Scientist: The target is the ribosomal silencing factor RsfS from an unclassified Elusimicrobiota bacterium.

Target sequence: MSKINYLKLAKEAAKIADGKKCSAVLLLSMKKFTVIAEYFVIATAESSPQRNAVINAVEKHFNESGGPAVLHRDGRSSESWSALDYGGLIIHIMSPEARSFFCLEKIWDGARQLEF

Starting minibinder sequence: ERRRRLRRRRRELEEALARLKRQLESILERRESGISDEDIEAFPRYIRRLMESYESTIREIEEEEEEEEE

A model of the two together, with the target as the first chain:
């Protein structure tokens, strides 16, 4: 295929997180801040096994559907936070405590929330 | 007009960089709030990597601004 459709990938990742029962799943358009990524997905997982299940499902889905390879993984040793960086899309899965502590979505206040 | 667009974009990125710097400072000030040592180290590294990306892009825009002046 021609170009990577990061909006489609972001929606798929958000749906996977929602399907794994993550709470507070957000899909943000970062177009006004287009330096790092075009889209952020942010979700809250109640446990490390749930967070890992979401991460694994997203990576498997993107690999099986011909999607991009992950560029960076952050928080791999963390008990409460993980990030997958696909370039145009960054996915953040956090415990409720980490979500509240880091307040990641407030850094880019004004980003548009999209439906998935 | 092109120069004006480049300057506006650079300023917007500088503002985002400033927000990232403030968030990093806030996190480091609160590091004894029950978040594990590993998370306190990993998340600041992630934020610093984002800041480096902003700094690199700002430099590229500054170079483009210099070319437009010629």
């Amino acid at each position: 295929m021609s170009k990577i459709n990061y909006l489609k990938l972001a929606k798929e990742a958000a749906k996977i997180a929602d399907g794994k029962k993550c709470s507070a799943v957000l899909l943000l358009s970062m177009k006004k801040f287009t330096v790092i990524a075009e889209y952020f997905v942010i979700a809250t997982a109640e446990s490390s096994p749930q967070r890992n299940a979401v991460i694994n499902a997203v990576e498997k889905h993107f690999n099986e559907s011909g999607g991009p390879a992950v560029l960076h993984r952050d928080g791999r040793s963390s008990e409460s936070w993980s990030a997958l960086d696909y370039g145009g899309l960054i996915i953040h899965i956090m415990s409720p405590e980490a979500r509240s502590f880091f307040c990641l979505e407030k850094i880019w206040d004004g980003a548009r929330q999209l439906e998935f | 007009e092109r120069r004006r667009r480049l300057r506006r974009r650079r300023r917007e990125l500088e503002e985002a960089l400033a927000r990232l710097k403030r968030q990093l400072e806030s996190i480091l000030e609160r590091r004894e709030s029950g978040i594990s040592d590993e998370d306190i180290e990993a998340f600041p590294r992630y934020i610093r990597r984002l800041m480096e990306s902003y700094e690199s892009t700002i430099r590229e825009i500054e170079e483009e601004e210099e070319e437009e002046e010629e």

Colleague: All structures and binding effects here are computed predictions, not laboratory measurements.

Scientist: Does the binder mutant with Asp39→Glu, Phe43→Tyr, Arg49→Glu and Tyr54→Phe hold the target more tightly?

Colleague: Seemingly not; its predicted grip loosens, and no reliable pose emerges. All four sit in helix 2. Asp39 hydrogen-bonded to target Ser78 and Ser80, Phe43 lay against target Trp81 and Phe102, Arg49 formed a salt bridge with target Asp74, and Tyr54 hydrogen-bonded to target Trp108. Charge reversal and the missing Tyr54 hydroxyl are plausible costs, but neither is isolated. The starting design remains our template.

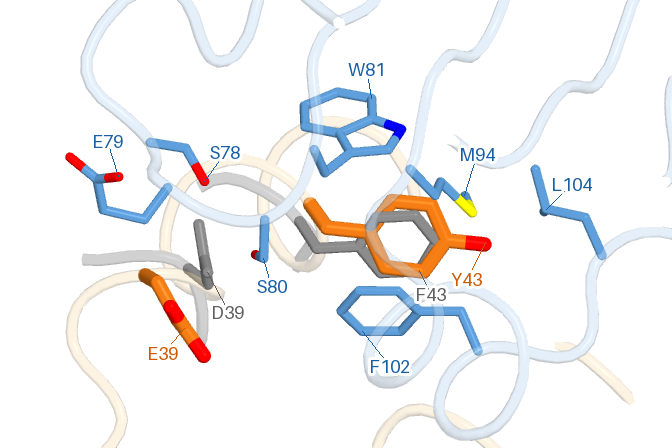
Phe43→Tyr and Asp39→Glu near target Ser78, Ser80, Trp81 and Phe102, with old side chains gray, new ones orange and target residues blue. These views use one predicted model apiece and draw its polar contacts as dashes; the text goes by what most predictions agree on, which may be fewer bonds.

Scientist: What does Thr57→Ala do to binding?

Colleague: Nothing, by prediction. Both side chains touch target Val35 from helix 2, so a methyl group seems sufficient. Binder Tyr54 loses its hydrogen bond to target Trp108 without evident cost. The template keeps Thr57.

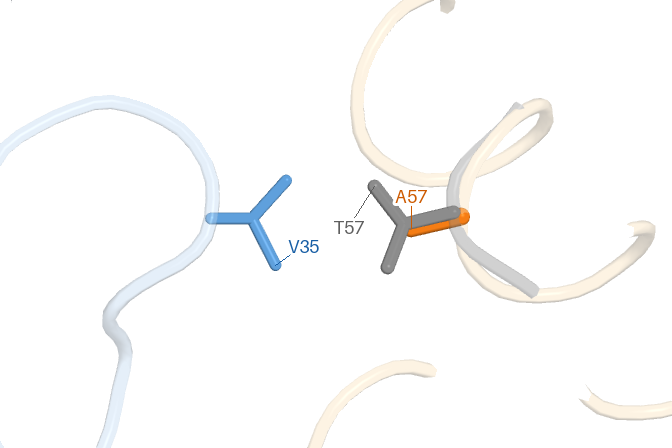
Thr57→Ala beside target Val35.

Scientist: Is binding diminished with Glu12→Ile, Gln23→Asn, Gly34→Pro and Ile35→Val?

Colleague: No, it is predicted to be enhanced. In helix 1, Glu12 only grazed target Lys32, whereas Ile12 packs against it and target Phe33. Asn23 preserves glutamine's hydrogen bond to the target's Phe102 backbone. In the binder's loop, Pro34 adds contacts with target Glu97 and Phe101, while Val35 reaches target Ala98 and Phe102 as well as Phe101. Broader nonpolar packing probably helps, and all four mutations enter the template.

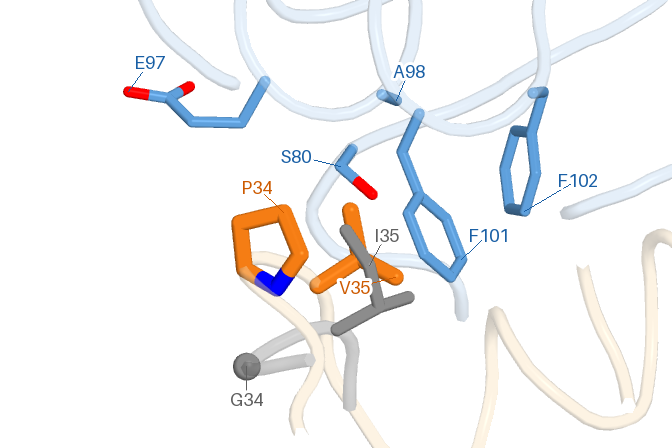
Ile35→Val and Gly34→Pro near target Glu97, Ala98, Phe101 and Phe102.

Scientist: What would you expect from Arg11→Glu, Pro34→Ala, Tyr46→Arg and Leu50→Val?

Colleague: Probably much weaker binding, with no dependable pose. Arg11 had no steady contact, but Pro34 covered target Phe101 and Leu50 touched target Trp108. Tyr46, in helix 2, packed against target Trp81 and His92, hydrogen-bonding to the latter. Arginine may be a poor substitute for that ring, though the mutations cannot be separated here. The template stands.

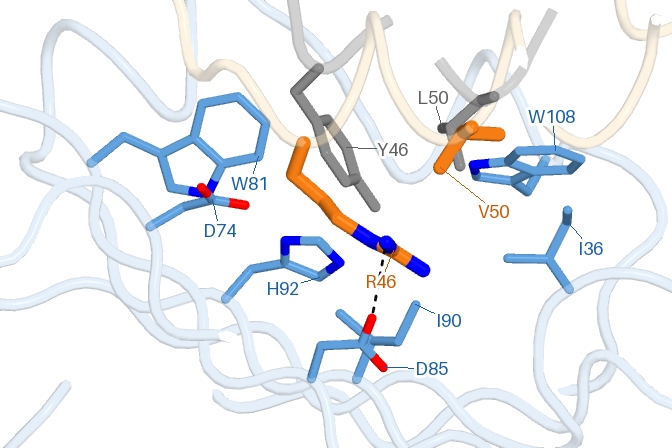
Tyr46→Arg and Leu50→Val near target Ile36, Trp81, His92 and Trp108.

Scientist: Does the Arg9→Ile, Arg19→Glu, Phe43→Ile mutant grip more tightly?

Colleague: Seemingly not; its modelled grip loosens greatly, and its placement is uncertain. In helix 1, Arg9 hydrogen-bonded to the target's Thr34 backbone, which an isoleucine side chain cannot do, and Arg19 rested on target Ile107. Phe43 spanned target Trp81, Phe102 and Leu104, a patch isoleucine may be too small to cover. None is kept.

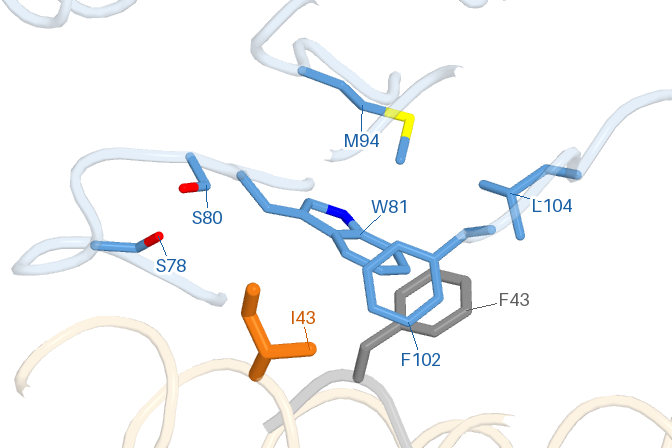
Phe43→Ile near target Trp81, Phe102 and Leu104.

Scientist: Give me a verdict on the effect of Leu50→Val alone.

Colleague: Neutral, as modelled. Valine retains leucine's contact with target Trp108 and also touches target Ile36. Either aliphatic side chain seems adequate, so this mutation alone is unlikely to explain the earlier loss alongside Tyr46→Arg. The template keeps leucine.

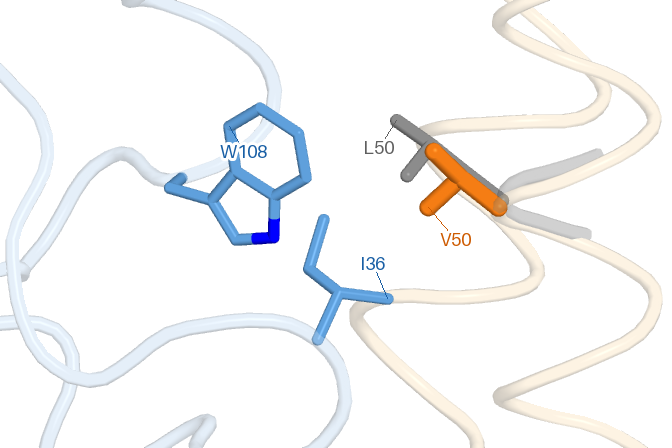
Leu50→Val beside target Ile36 and Trp108.

Scientist: Does Leu13→Lys diminish binding?

Colleague: Yes, sharply, according to the prediction, which yields no trustworthy pose. Leu13 packed from helix 1 against target Phe33 and Val35. Lysine would bring a charge to that greasy surface, where shedding water is probably costly. Leucine stays.

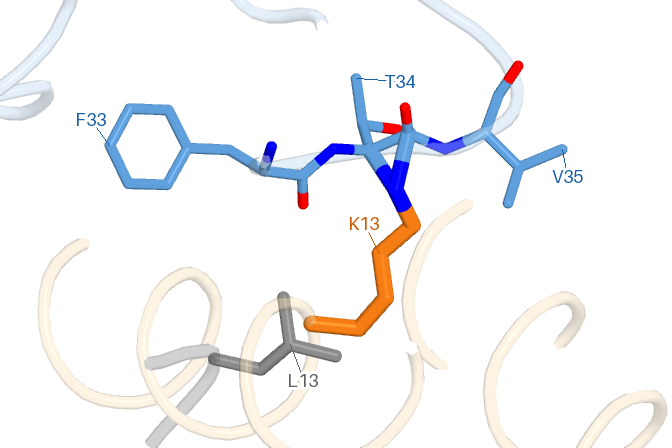
Leu13→Lys near target Phe33, Thr34 and Val35.

Scientist: What, if anything, would Val35→Ala, Glu38→Leu and Leu50→Ile do to binding strength?

Colleague: Probably weaken it greatly; the complex cannot be modelled confidently. Binder Val35 nestled against target Ala98, Phe101 and Phe102, and alanine would fill less of that space. Glu38 only brushed target Ser77, while Leu50 met target Trp108. I suspect lost loop packing, but cannot single it out. The template is unchanged.

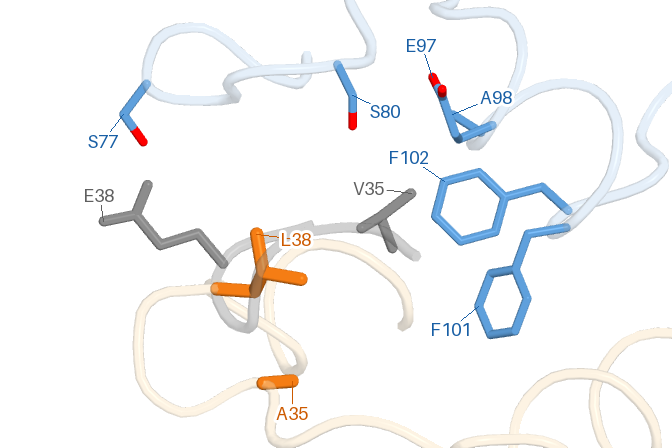
Val35→Ala and Glu38→Leu, with the mutant overlaid on the template's pose, near target Ser77, Ala98, Phe101 and Phe102.

Scientist: Is the hold tighter with Leu20→Tyr, Glu32→Leu, Tyr46→Arg and Tyr54→Leu?

Colleague: Seemingly not; the predicted hold is far looser, with no settled pose. Leu20 packed against target Ile107, where tyrosine might crowd, and Glu32 hardly reached target Phe101. Replacing both tyrosines removes the rings that met target Trp81, His92 and Val35, plus the hydroxyls bonding to target His92 and Trp108. Tyr46→Arg again accompanies a large loss, though never alone. Nothing carries forward.

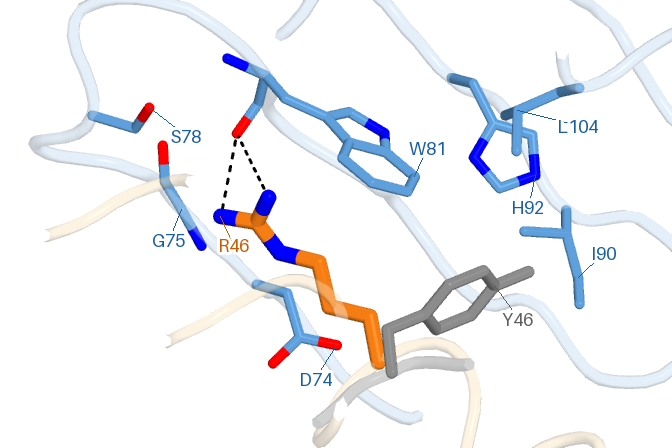
Tyr46→Arg near target Asp74, Trp81, Ile90 and His92.

Scientist: How would you sum up Ala16→Leu, Arg19→Ala and Ser53→Leu?

Colleague: Decline, in the prediction, and the binding arrangement is unclear. Ala16 just grazed target Phe33, Arg19 lay along target Ile107, and Ser53 touched target Ile36 from helix 2. The leucines might overfill their spaces, or alanine might leave target Ile107 less covered. We keep the template.

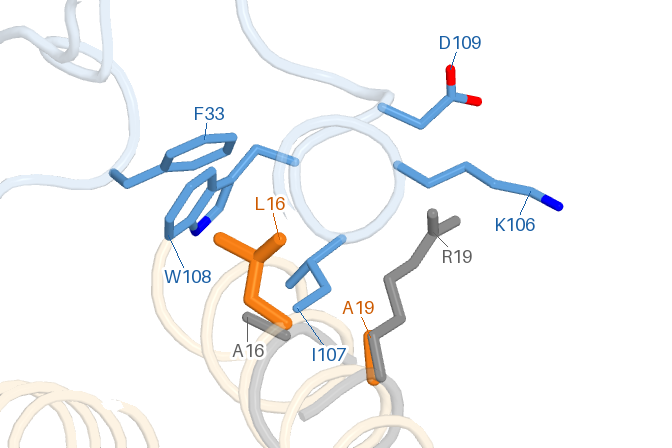
Ala16→Leu and Arg19→Ala near target Phe33, Ile107 and Trp108.

Scientist: Is binding diminished in the Ile27→Asn mutant?

Colleague: Yes, predicted binding falls. Ile27, late in helix 1, covered target Phe101 and Phe102; asparagine touches only the latter. Binder Ile40 also loses target Phe101, although binder Ser33 gains it. These rings apparently prefer a hydrophobic partner to an amide, so isoleucine stays.

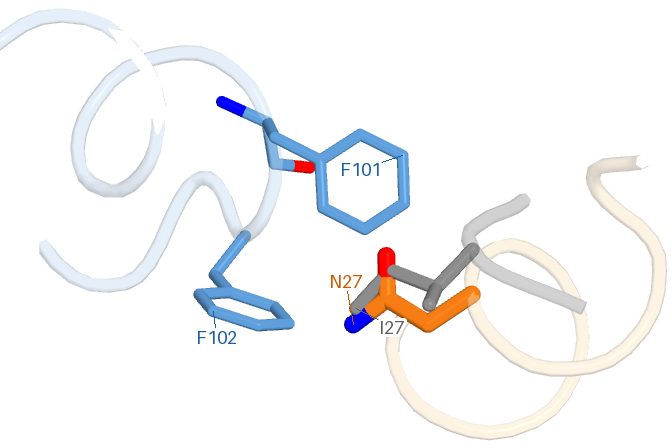
Ile27→Asn beside target Phe101 and Phe102.

Scientist: What do you expect Ser26→Arg, Arg30→Glu, Ile40→Val and Leu50→Val to do?

Colleague: Probably strengthen binding. Ser26 had no steady contact, whereas Arg26 reaches from helix 1 to hydrogen-bond with the backbone of target Phe101 and Phe102. Glu30 touches target Phe101 as arginine did, Val40 gives up contact with that ring, and position 50 trades target Trp108 for Ile36. The new hydrogen bonds are an attractive explanation, though not isolated. This mutant becomes the template.

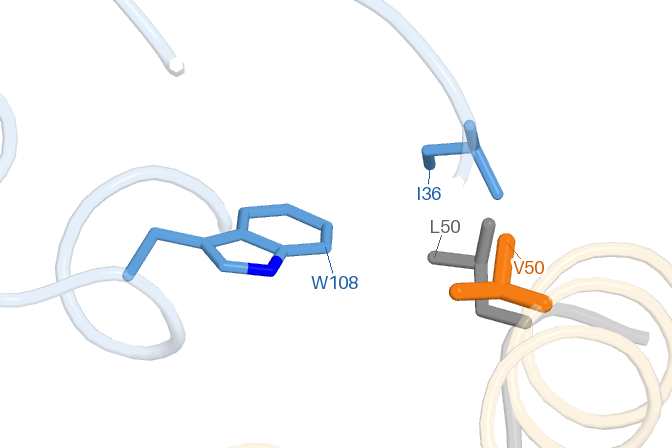
Leu50→Val near target Ile36 and Trp108.

Scientist: Does the Ile12→Asp, Arg19→Phe, Arg26→Val, Thr57→Tyr mutant hold on more tightly?

Colleague: Seemingly not; its computed grip slackens greatly, leaving no credible pose. Aspartate puts charge where Ile12 packed against target Lys32 and Phe33, and valine cannot make Arg26's hydrogen bonds. Bulky rings replace Arg19 beside target Ile107 and Thr57 beside target Val35. Any could contribute, and none is adopted.

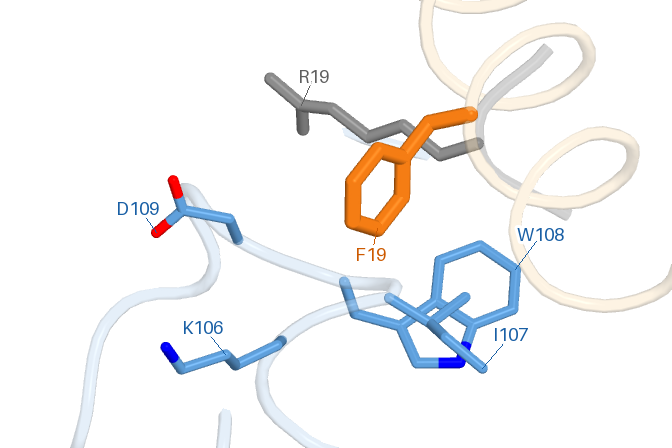
Arg19→Phe near target Lys106, Ile107, Trp108 and Asp109.

Scientist: And a verdict on Ala16→Val?

Colleague: Improvement, as predicted. Alanine touched target Phe33; valine reaches target Trp108 too, and binder Arg19 gains a hydrogen bond to the target's Ile107 backbone. Two extra methyl groups seem to fill a small gap. The earlier leucine may have been too large, though it came with other mutations. Val16 joins the template.

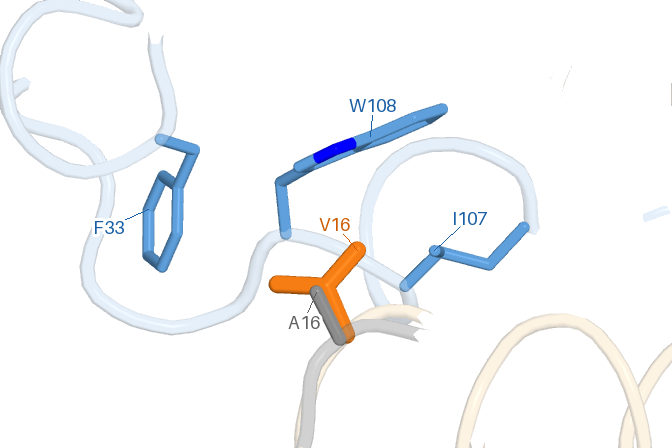
Ala16→Val beside target Phe33, Ile107 and Trp108.

Scientist: Do Leu13→Met, Arg19→Tyr and Glu38→Asp diminish binding?

Colleague: Yes, predicted binding drops steeply, and no convincing pose remains. Methionine replaces Leu13 against target Phe33 and Val35, while Glu38 scarcely met target Ser77. Arg19 hydrogen-bonded to the backbone of target Ile107 and Asp109, which tyrosine probably cannot reproduce. Every Arg19 replacement so far has accompanied a loss, always with other mutations. The template stands.

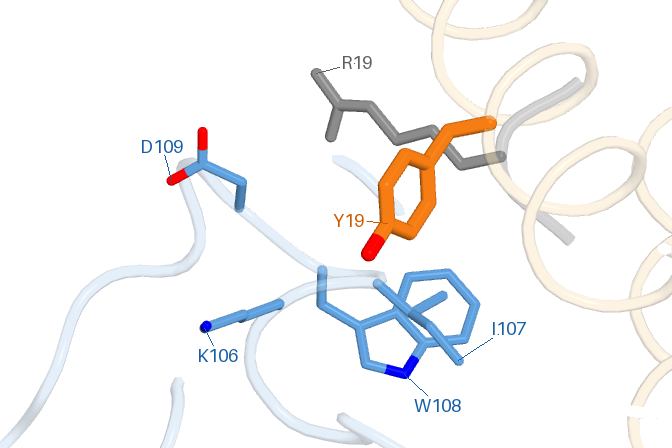
Arg19→Tyr near target Ile107, Trp108 and Asp109.

Scientist: What effect, if any, do you expect from Pro44→Val, Ile47→Leu and Met51→Glu?

Colleague: Probably stronger binding. Within helix 2, Leu47 packs against target Ile107, which isoleucine only brushed. Positions 44 and 51 make no steady target contact before or after, though removing proline may stabilize the helix. Meanwhile, binder Arg19 loses its bond to target Asp109 and binder Leu20 leaves target Trp108, so contacts explain the gain only partly. All three enter the template.

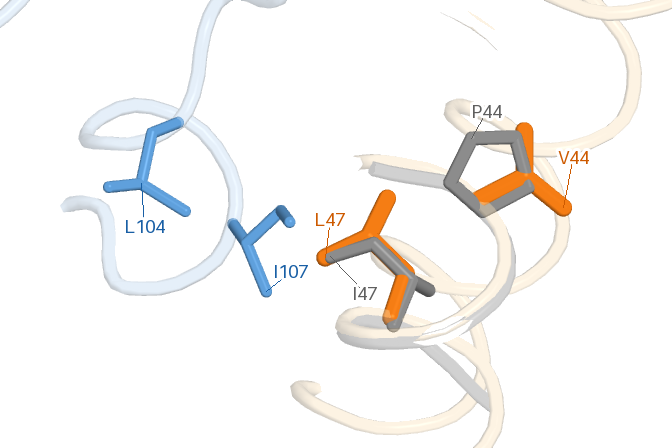
Ile47→Leu and Pro44→Val, with target Leu104 and Ile107.

Scientist: Is the grip tighter with Val16→Gln, Asn23→Gln, Val35→Ile and Val40→Ile?

Colleague: Seemingly not; the predicted grip loosens. Gln16 keeps target Phe33 but loses Trp108, while Gln23 preserves asparagine's contacts. Binder Ile35 loses target Phe102, and binder Pro34 shifts from target Phe101 to Glu97. Ile40 gains packing against both target rings, apparently too little to compensate for a poorer fit elsewhere. The template is retained.

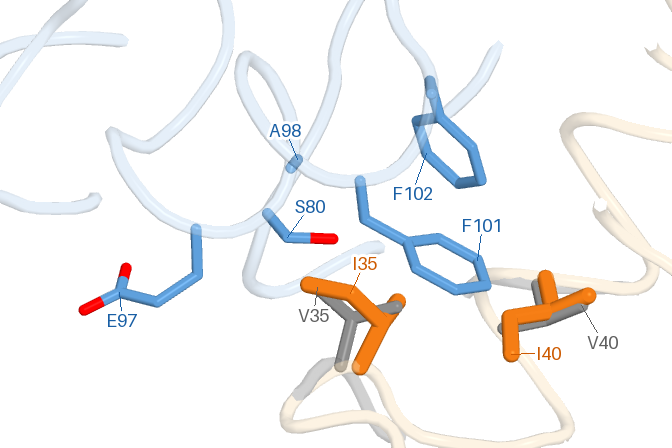
Val35→Ile and Val40→Ile near target Glu97, Ala98, Phe101 and Phe102.

Scientist: Which design is best overall?

Colleague: The template completed by Pro44→Val, Ile47→Leu and Met51→Glu. It has a confidently modelled interface and is predicted to bind far better than the starting design.

Final sequence: ERRRRLRRRRRILEEVLARLKRNLERILEERESPVSDEDVEAFVRYLRRVEESYESTIREIEEEEEEEEE

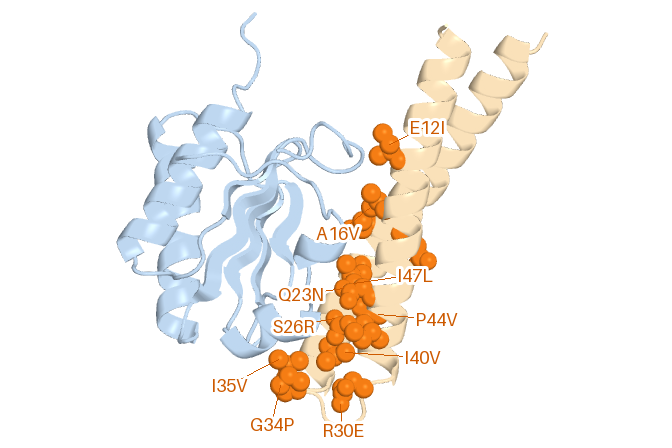
The final complex, with the target pale blue, the binder pale orange and side chains that differ from the start as orange spheres.

Scientist: What does this target want from a binder?

Colleague: The predictions favor closely fitted nonpolar side chains. Binder Ile12, Leu13 and Val16 cover the patch around target Phe33, Leu20 and Leu47 meet target Ile107, and Ile27, Pro34 and Val35 surround target Phe101. Binder position 50 accepts leucine or valine, and 57 tolerates alanine.

They also favor aromatics at binder positions 43 and 46 against target Trp81, and Tyr54 beside target Val35 and Trp108. Among polar groups, binder Arg9, Arg19, Asn23 and Arg26 bond to target backbone, Asp39 engages target Ser78 and Ser80, and Arg49 pairs with target Asp74.

Single mutations give the clearest guidance: choose valine over alanine at binder position 16, and avoid charge at 13 or a polar amide at 27. Combined mutations argue more tentatively against replacing binder Arg19, Phe43 or Tyr46, reversing the charge at 49, or shrinking binder Val35.